The target was a bacterial polyketide cyclase.

Target sequence: MHDFNAIAEAYMAAWNATDAESRAALIEKAFAADVRYRDPIMQGDSHAGIDALIAGVQGQFPGFRFTPKGDADGFDDTIRFSWALGPEGVASVIEGTDVCQIENGRLKTITGFLDKVPAR

Starting minibinder sequence: MTRMERVMARLREILARMDKSSPIYSIAKKILQKLERKRQIPGYDPDSLTVKVAEAVAELALAQVQ

The two are predicted to dock like this:
């Protein structure tokens, strides 16, 4: 049985890493080498693609941080967890939920859904 | 005015009134700078998620000024 919260934490640690060298190490820890990320807005493959996605989001939303919303849950090699994204220490602006497949303790596929986006 | 233009104008007004030590000040300032660069791109969608997120930041920043 996987430690689902630890997997979600490793995912968010990579997304929150602003130092490129540290982020590369965290990506290697959290994601399979052939990872595929898909959500309604963005996509990325492999560690390099994930790194580019993270850097792009950080560039678009400087000072925003990902935080967990509740606990992760899952079964077999499937994990689901929710997150909030917003200015650190203020409030969430975007919220989402990821459903992922796990391979060797790392995320192999990631399908994201946006639960809260800025209105109108 | 487009959403982008309204949001940029609002961010400028709020930033002029904000305490620069506020945790959201530097974030709001960087977001305004990003919108100024995005505005230079022909055809950039003035109702994109980026602009909508900037609008939400403006609302959060306004709450801290009041």
């Amino acid at each position: 049985m996987h430690d689902f919260n630890a997997i979600a934490e490793a995912y968010m640690a990579a997304w929150n890493a602003t130092d490129a060298e540290s982020r590369a190490a965290l990506i290697e820890k959290a994601f399979a080498a052939d990872v595929r990320y898909r959500d309604p807005i963005m996509q990325g493959d492999s560690h390099a693609g994930i790194d580019a996605l993270i850097a792009g989001v950080q560039g678009q939303f400087p000072g925003f941080r990902f935080t967990p919303k509740g606990d992760a849950d899952g079964f077999d090699d499937t994990i689901r967890f929710s997150w909030a994204l917003g200015p650190e220490g203020v409030a969430s602006v975007i919220e989402g939920t990821d459903v992922c497949q796990i391979e060797n303790g790392r995320l192999k596929t990631i399908t994201g859904f946006l639960d809260k986006v800025p209105a109108r | 005015m487009t959403r982008m233009e309204r949001v940029m104008a609002r961010l400028r007004e709020i930033l002029a009134r904000m305490d620069k030590s506020s945790p959201i000040y530097s974030i709001a300032k960087k977001i305004l700078q990003k919108l100024e660069r995005k505005r230079q791109i022909p055809g950039y969608d003035p109702d994109s998620l980026t602009v909508k997120v900037a609008e939400a930041v403006a609302e959060l920043a306004l709450a801290q000024v009041q």

All structures and effects on binding described here were computed, and none was tested by experiment.

The first mutant, K30F, replaced a lysine on the binder's second helix that lay against the target's Pro62. The change was predicted to destabilize the complex. No reliable bound structure emerged, so what the phenylalanine would touch remained unknown, and the starting design was kept.

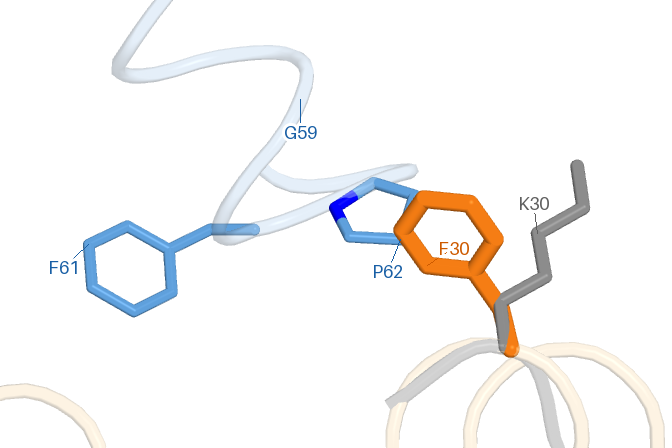
K30F near the target's Gly59, Phe61 and Pro62, with the old side chain in gray, the new one in orange and target residues in blue. Throughout, dashed lines are the polar contacts of just the one model drawn; the description keeps to bonds found in a majority of the models.

On the binder's third helix, L49T put a threonine in place of a leucine that touched the target's Val117. The prediction was a less stable complex. The mutant's placement was uncertain, but a shorter, more polar side chain would plausibly cover the valine less well.

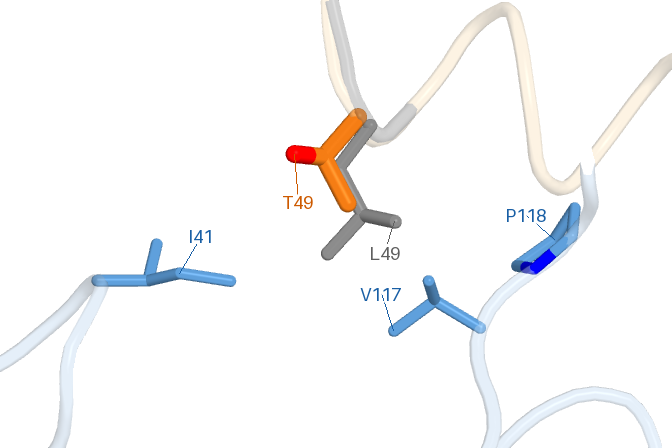
L49T with the target's Ile41, Val117 and Pro118.

K30I exchanged the lysine beside the target's Pro62 for a branched aliphatic residue. This was predicted to destabilize the complex relative to the starting design. As with phenylalanine, no dependable binding mode was found, which suggested that hydrophobicity alone did not satisfy this position.

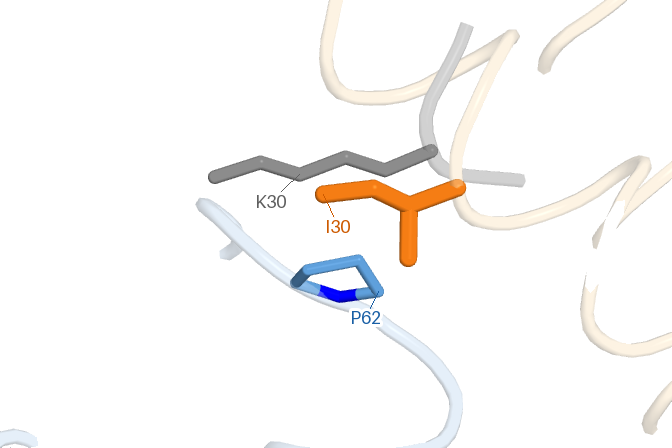
K30I beside the target's Pro62.

The binder's Ala56, on the third helix, sat against the target's Val93 and Pro118, and A56Y replaced its methyl group with a large aromatic side chain. Modeled stability fell. The tyrosine's contacts could not be established, though there may have been too little room for a ring where the helix approached the target so closely.

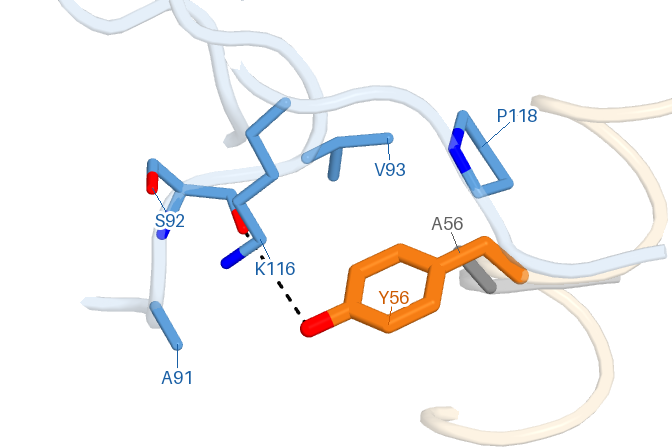
A56Y among the target's Ala91, Val93, Lys116 and Pro118.

E55K reversed the charge of a third-helix residue that had no consistent contact with the target. It was predicted to destabilize the complex and gave no trustworthy bound structure. The contacts did not explain this result, although a less favorable charge near the target's Arg120 was one possibility.

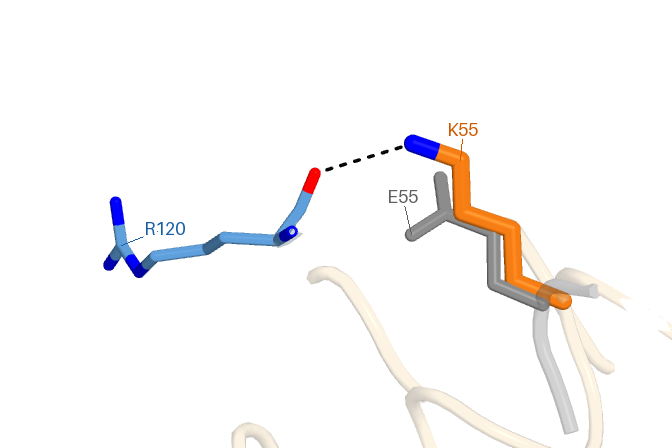
E55K with the target's Arg120.

Near the start of the binder's second helix, Ile24 rested on the target's Val90. Enlarging it through I24W made for a less stable predicted complex. Where the tryptophan would settle was unclear; its broad, rigid ring may have fitted poorly against this target loop.

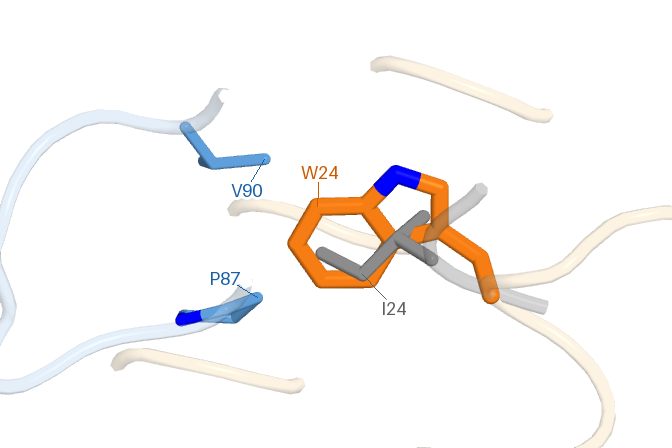
I24W near the target's Pro87 and Val90.

K30L placed a leucine where the binder's lysine met the target's Pro62. The computed effect was destabilizing, with no well-defined arrangement of the two chains. Since phenylalanine, isoleucine and leucine all fared worse, lysine's charge or flexibility probably mattered. Its methylene groups can lie along a proline while the charged tip stays in water.

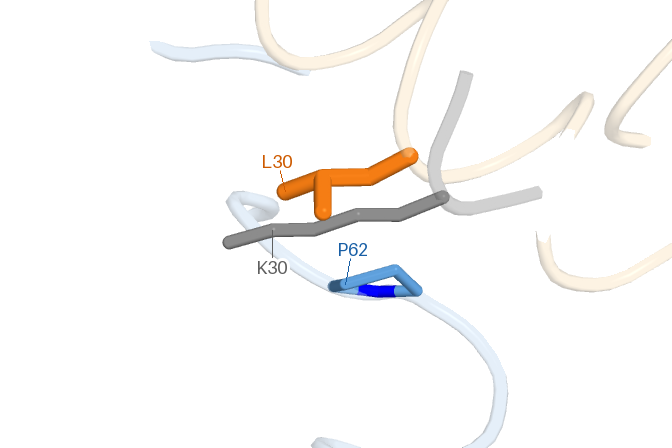
K30L beside the target's Pro62.

K38L/E55Y/V57A combined changes on two binder helices. Lys38 had only grazed the target's Gln60, Glu55 had no regular partner, and Val57 lay against the target's Phe64. Together the changes were predicted to destabilize the complex, and the bound geometry was unresolved. Trimming the valine may have uncovered Phe64, but its effect could not be separated from the others.

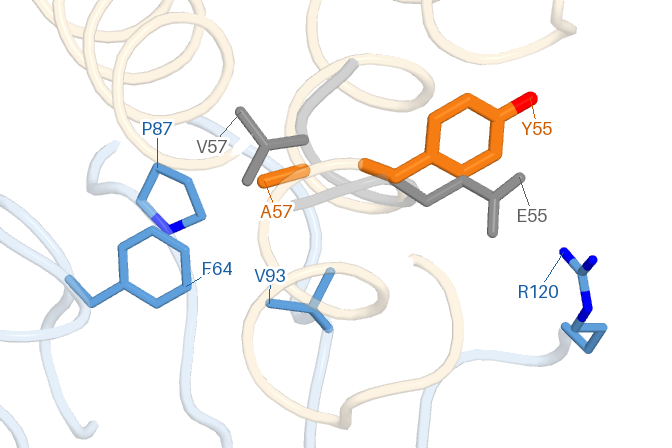
V57A and E55Y with the target's Phe64, Pro87, Val93 and Arg120.

I27L/T50S/V53I made three conservative substitutions in the binder. Ile27 had touched the target's Gly63, Phe64 and Pro87, and Thr50 had hydrogen-bonded to its Gln60. The binder's Val53 had nestled among the target's Phe61, Phe64, Val93, Ile94 and Pro118. The complex came out less stable in the prediction, without a reliable structure. This surface may have been sensitive to small differences in shape, although no single change could be blamed.

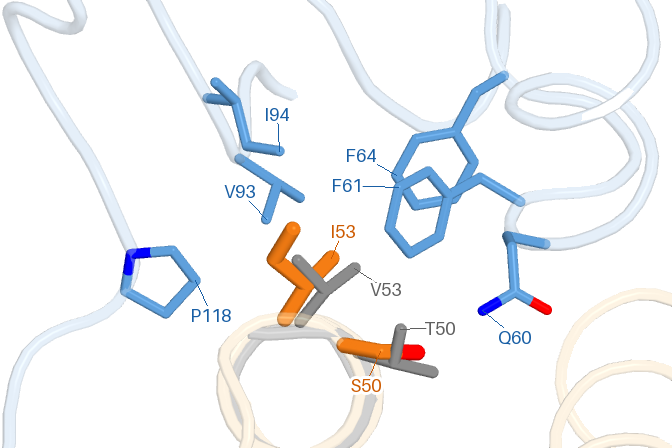
V53I and T50S with the target's Gln60, Phe61, Phe64, Val93, Ile94 and Pro118.

A56M introduced a long, flexible side chain at the alanine facing the target's Val93 and Pro118. It was predicted to destabilize the complex, and its contacts remained uncertain. With both methionine and tyrosine scoring below alanine, limited space seemed the simplest explanation.

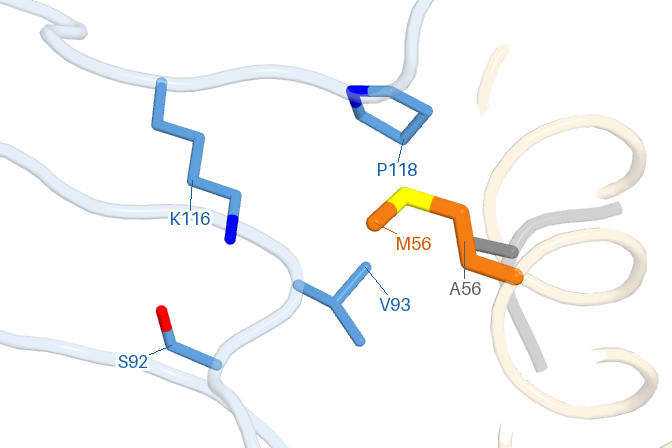
A56M near the target's Ser92, Val93, Lys116 and Pro118.

V57D swapped the valine against the target's Phe64 for an aspartate. A large loss of predicted stability followed, leaving the starting sequence as the best design so far. No convincing bound structure was obtained. Burying a carboxylate against an aromatic ring would likely strip it of water without offering a polar partner in return.

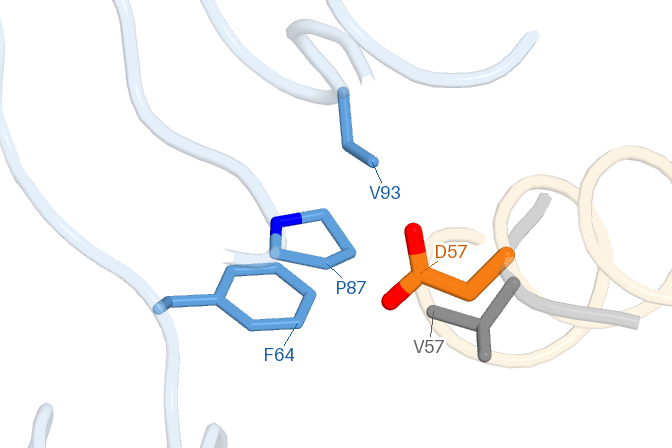
V57D with the target's Phe64, Pro87 and Val93.

K52R kept the positive charge of a third-helix lysine that leaned on the target's Pro118. This change was predicted to stabilize the complex greatly and was carried forward. The arginine hydrogen-bonded to the backbone of the target's Pro118 and Ala119 and lay against Arg120, despite their like charges. The target's Arg120 also gained a salt bridge with the binder's Asp45 and a backbone hydrogen bond with its Asp47. Meanwhile, the binder's Arg3 lost its hydrogen bond to the Arg120 backbone, and its Ala56 lost contact with Pro118. A guanidinium group can donate hydrogen bonds across a wider span than lysine's amine, which probably helped it hold the target's C-terminal tail.

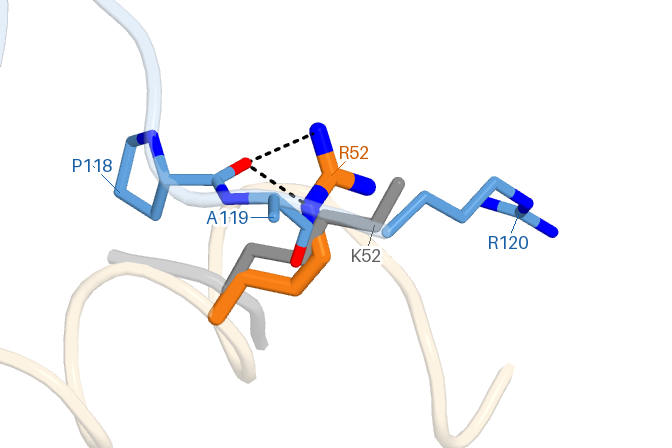
K52R with the target's Pro118, Ala119 and Arg120.

I27L/K30R/I31T altered the second helix of the K52R design. There, Ile27 met the target's Gly63, Phe64 and Pro87, Lys30 met its Pro62, and Ile31 met its Pro62 and Phe64. The mutant was predicted to destabilize the complex severely and could not be placed with confidence. A polar threonine may have weakened the hydrophobic contact at position 31, though either accompanying change could have contributed.

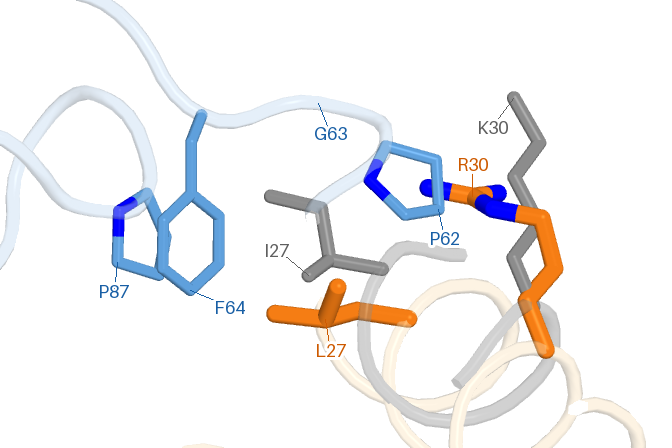
I27L and K30R near the target's Pro62, Gly63, Phe64 and Pro87.

T50F, also made in the K52R design, removed the third-helix hydroxyl that hydrogen-bonded to the target's Gln60. Predicted stability rose, and K52R/T50F became the best design so far. The new ring rested against the target's Gln60 and Phe61. The binder's Leu49 and Arg52 picked up packing against the target's Val117 and Pro118, respectively, while its Ile31 lost touch with Pro62. The added nonpolar contact apparently outweighed a hydrogen bond that water could also supply.

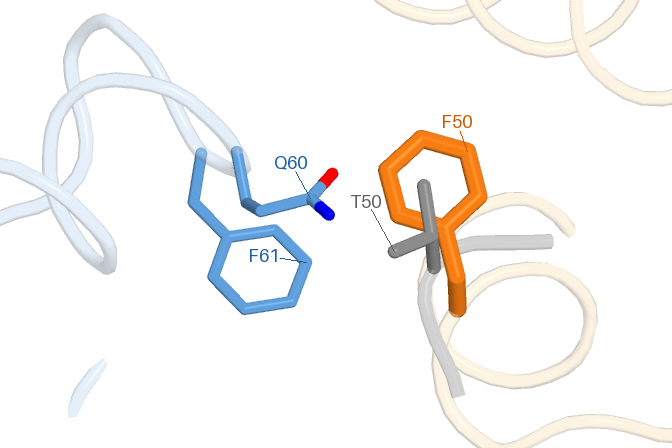
T50F beside the target's Gln60 and Phe61.

L49G/F50V/R52L changed three residues early in the binder's third helix. Leu49 had covered the target's Val117, Phe50 its Gln60 and Phe61, and Arg52 its Pro118 and Arg120, with a hydrogen bond to the Pro118 backbone. The modeled complex was far less stable than that of the best design so far, and its geometry was uncertain. Leucine's side chain cannot donate that hydrogen bond, valine offers less surface, and glycine tends to loosen helices, so all three may have played a part.

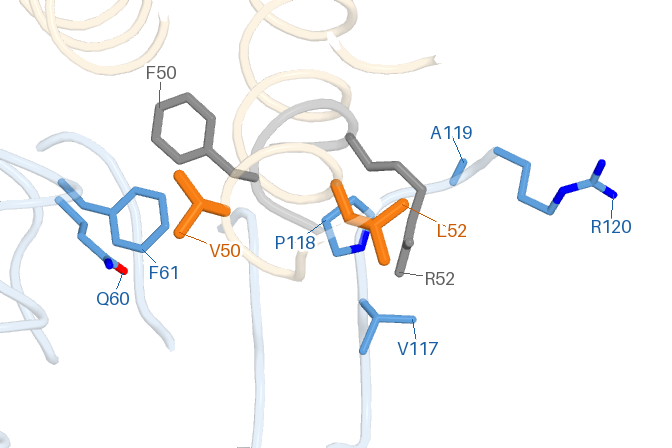
R52L and F50V with the target's Gln60, Phe61, Pro118 and Arg120.

P23K replaced a proline at the start of the binder's second helix that made no lasting contact with the target. Predicted stability was essentially unchanged, and the mutant was not kept. The lysine formed a salt bridge with the target's Glu88, but the binder's Ile24 lost contact with the target's Val90. These effects may have canceled, or the salt bridge may have been worth little in water.

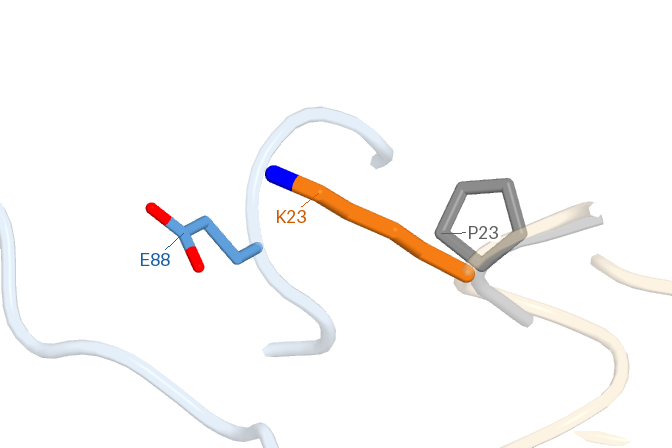
P23K with the target's Glu88.

P23K/I24M/I31F joined that same lysine to changes at two second-helix isoleucines, of which Ile24 had touched the target's Val90 and Ile31 its Phe64. Relative to K52R/T50F, the combination was predicted to stabilize the complex, and all three changes were carried forward. Lys23 again paired with the target's Glu88, Met24 reached its Pro87, and Phe31 settled against its Phe61, Pro62 and Phe64. The binder's Ile27 no longer touched Phe64. Because P23K alone had been neutral, the gain probably involved Met24, Phe31 or both. The broader aromatic contact was a plausible cause, but no mutant isolated it.

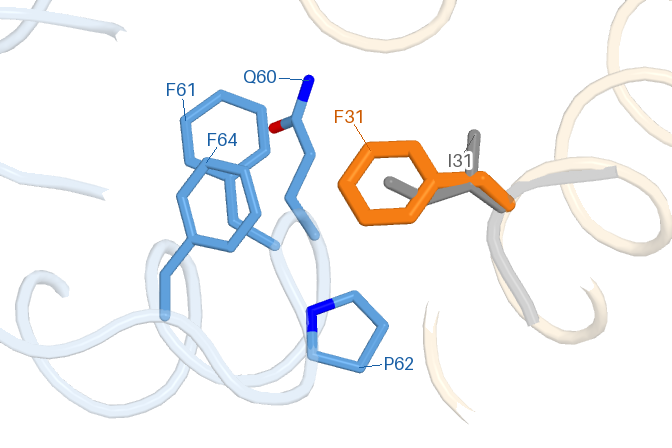
I31F among the target's Gln60, Phe61, Pro62 and Phe64.

I27Q put an amide on the binder's second helix, where isoleucine lay against the target's Gly63 and Pro87. Compared with the best design so far, it was predicted to destabilize the complex and was set aside. The glutamine kept those contacts and even added hydrogen bonds to the backbone of the target's Pro62 and Gly63. These bonds presumably did not repay the cost of taking a polar group out of water.

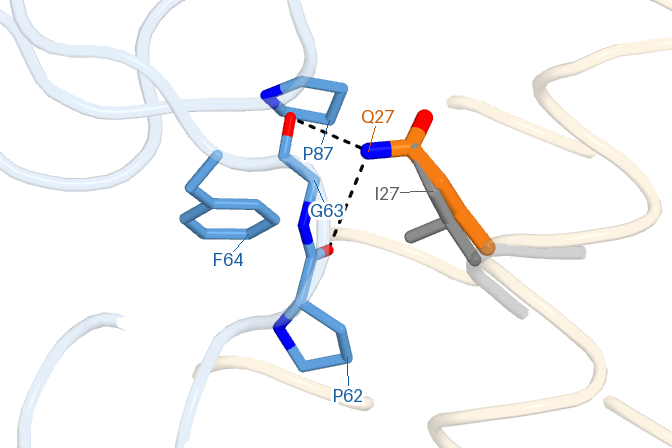
I27Q with the target's Pro62, Gly63, Phe64 and Pro87.

L60I shifted the branch point of a third-helix side chain that touched the target's Pro87, Val90 and Ala91. It made no appreciable difference to predicted stability, and leucine was retained. The isoleucine still met Pro87 and Val90 but not Ala91, suggesting that the alanine contact contributed little.

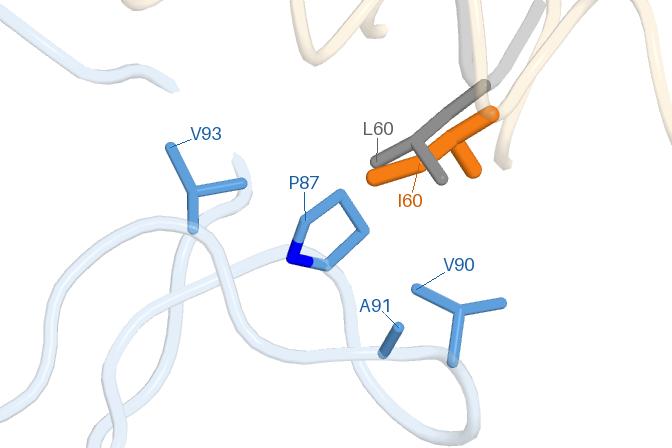
L60I near the target's Pro87, Val90, Ala91 and Val93.

The best design overall carried P23K/I24M/I31F/T50F/K52R. Its interface was modeled with confidence, and its complex was predicted to be far more stable than that of the starting design.

Final minibinder sequence: MTRMERVMARLREILARMDKSSKMYSIAKKFLQKLERKRQIPGYDPDSLFVRVAEAVAELALAQVQ

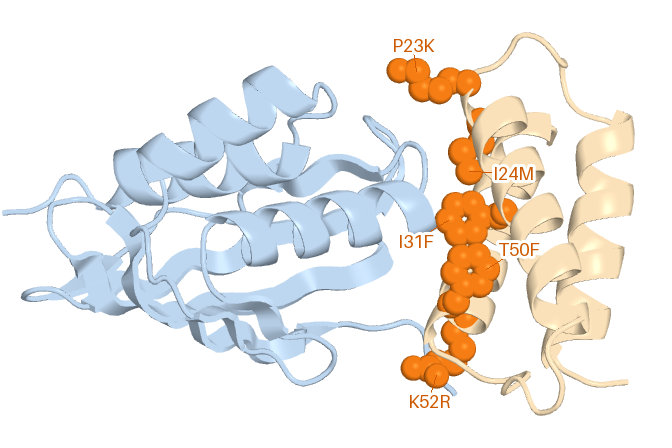
The whole final complex, with the target in pale blue, the binder in pale orange and the side chains that differ from the start as orange spheres.

Overall, the predictions favored a binder with a closely fitted hydrophobic face over the target's Phe61, Phe64, Pro87 and Val93. At its center were the binder's small Val53, Ala56 and Val57. Around them, the preferred design had phenylalanine at positions 50 and 31, both against the target's Phe61, and nonaromatic hydrophobic residues at 24, 27, 49 and 60, with leucine and isoleucine about equal at 60. Support for Phe31 and Met24 came only from a combined mutant.

At the edges, the predictions strongly favored arginine at binder position 52, hydrogen-bonded to the backbone of the target's tail. They also favored keeping Lys30 beside the target's Pro62 and glutamate at binder position 55, whereas the salt bridge from Lys23 to the target's Glu88 brought no clear gain alone. The changes they disfavored were larger residues at 56, tryptophan at 24, hydrophobic replacements at 30, polar residues at 27 or 49 and, especially, aspartate at 57.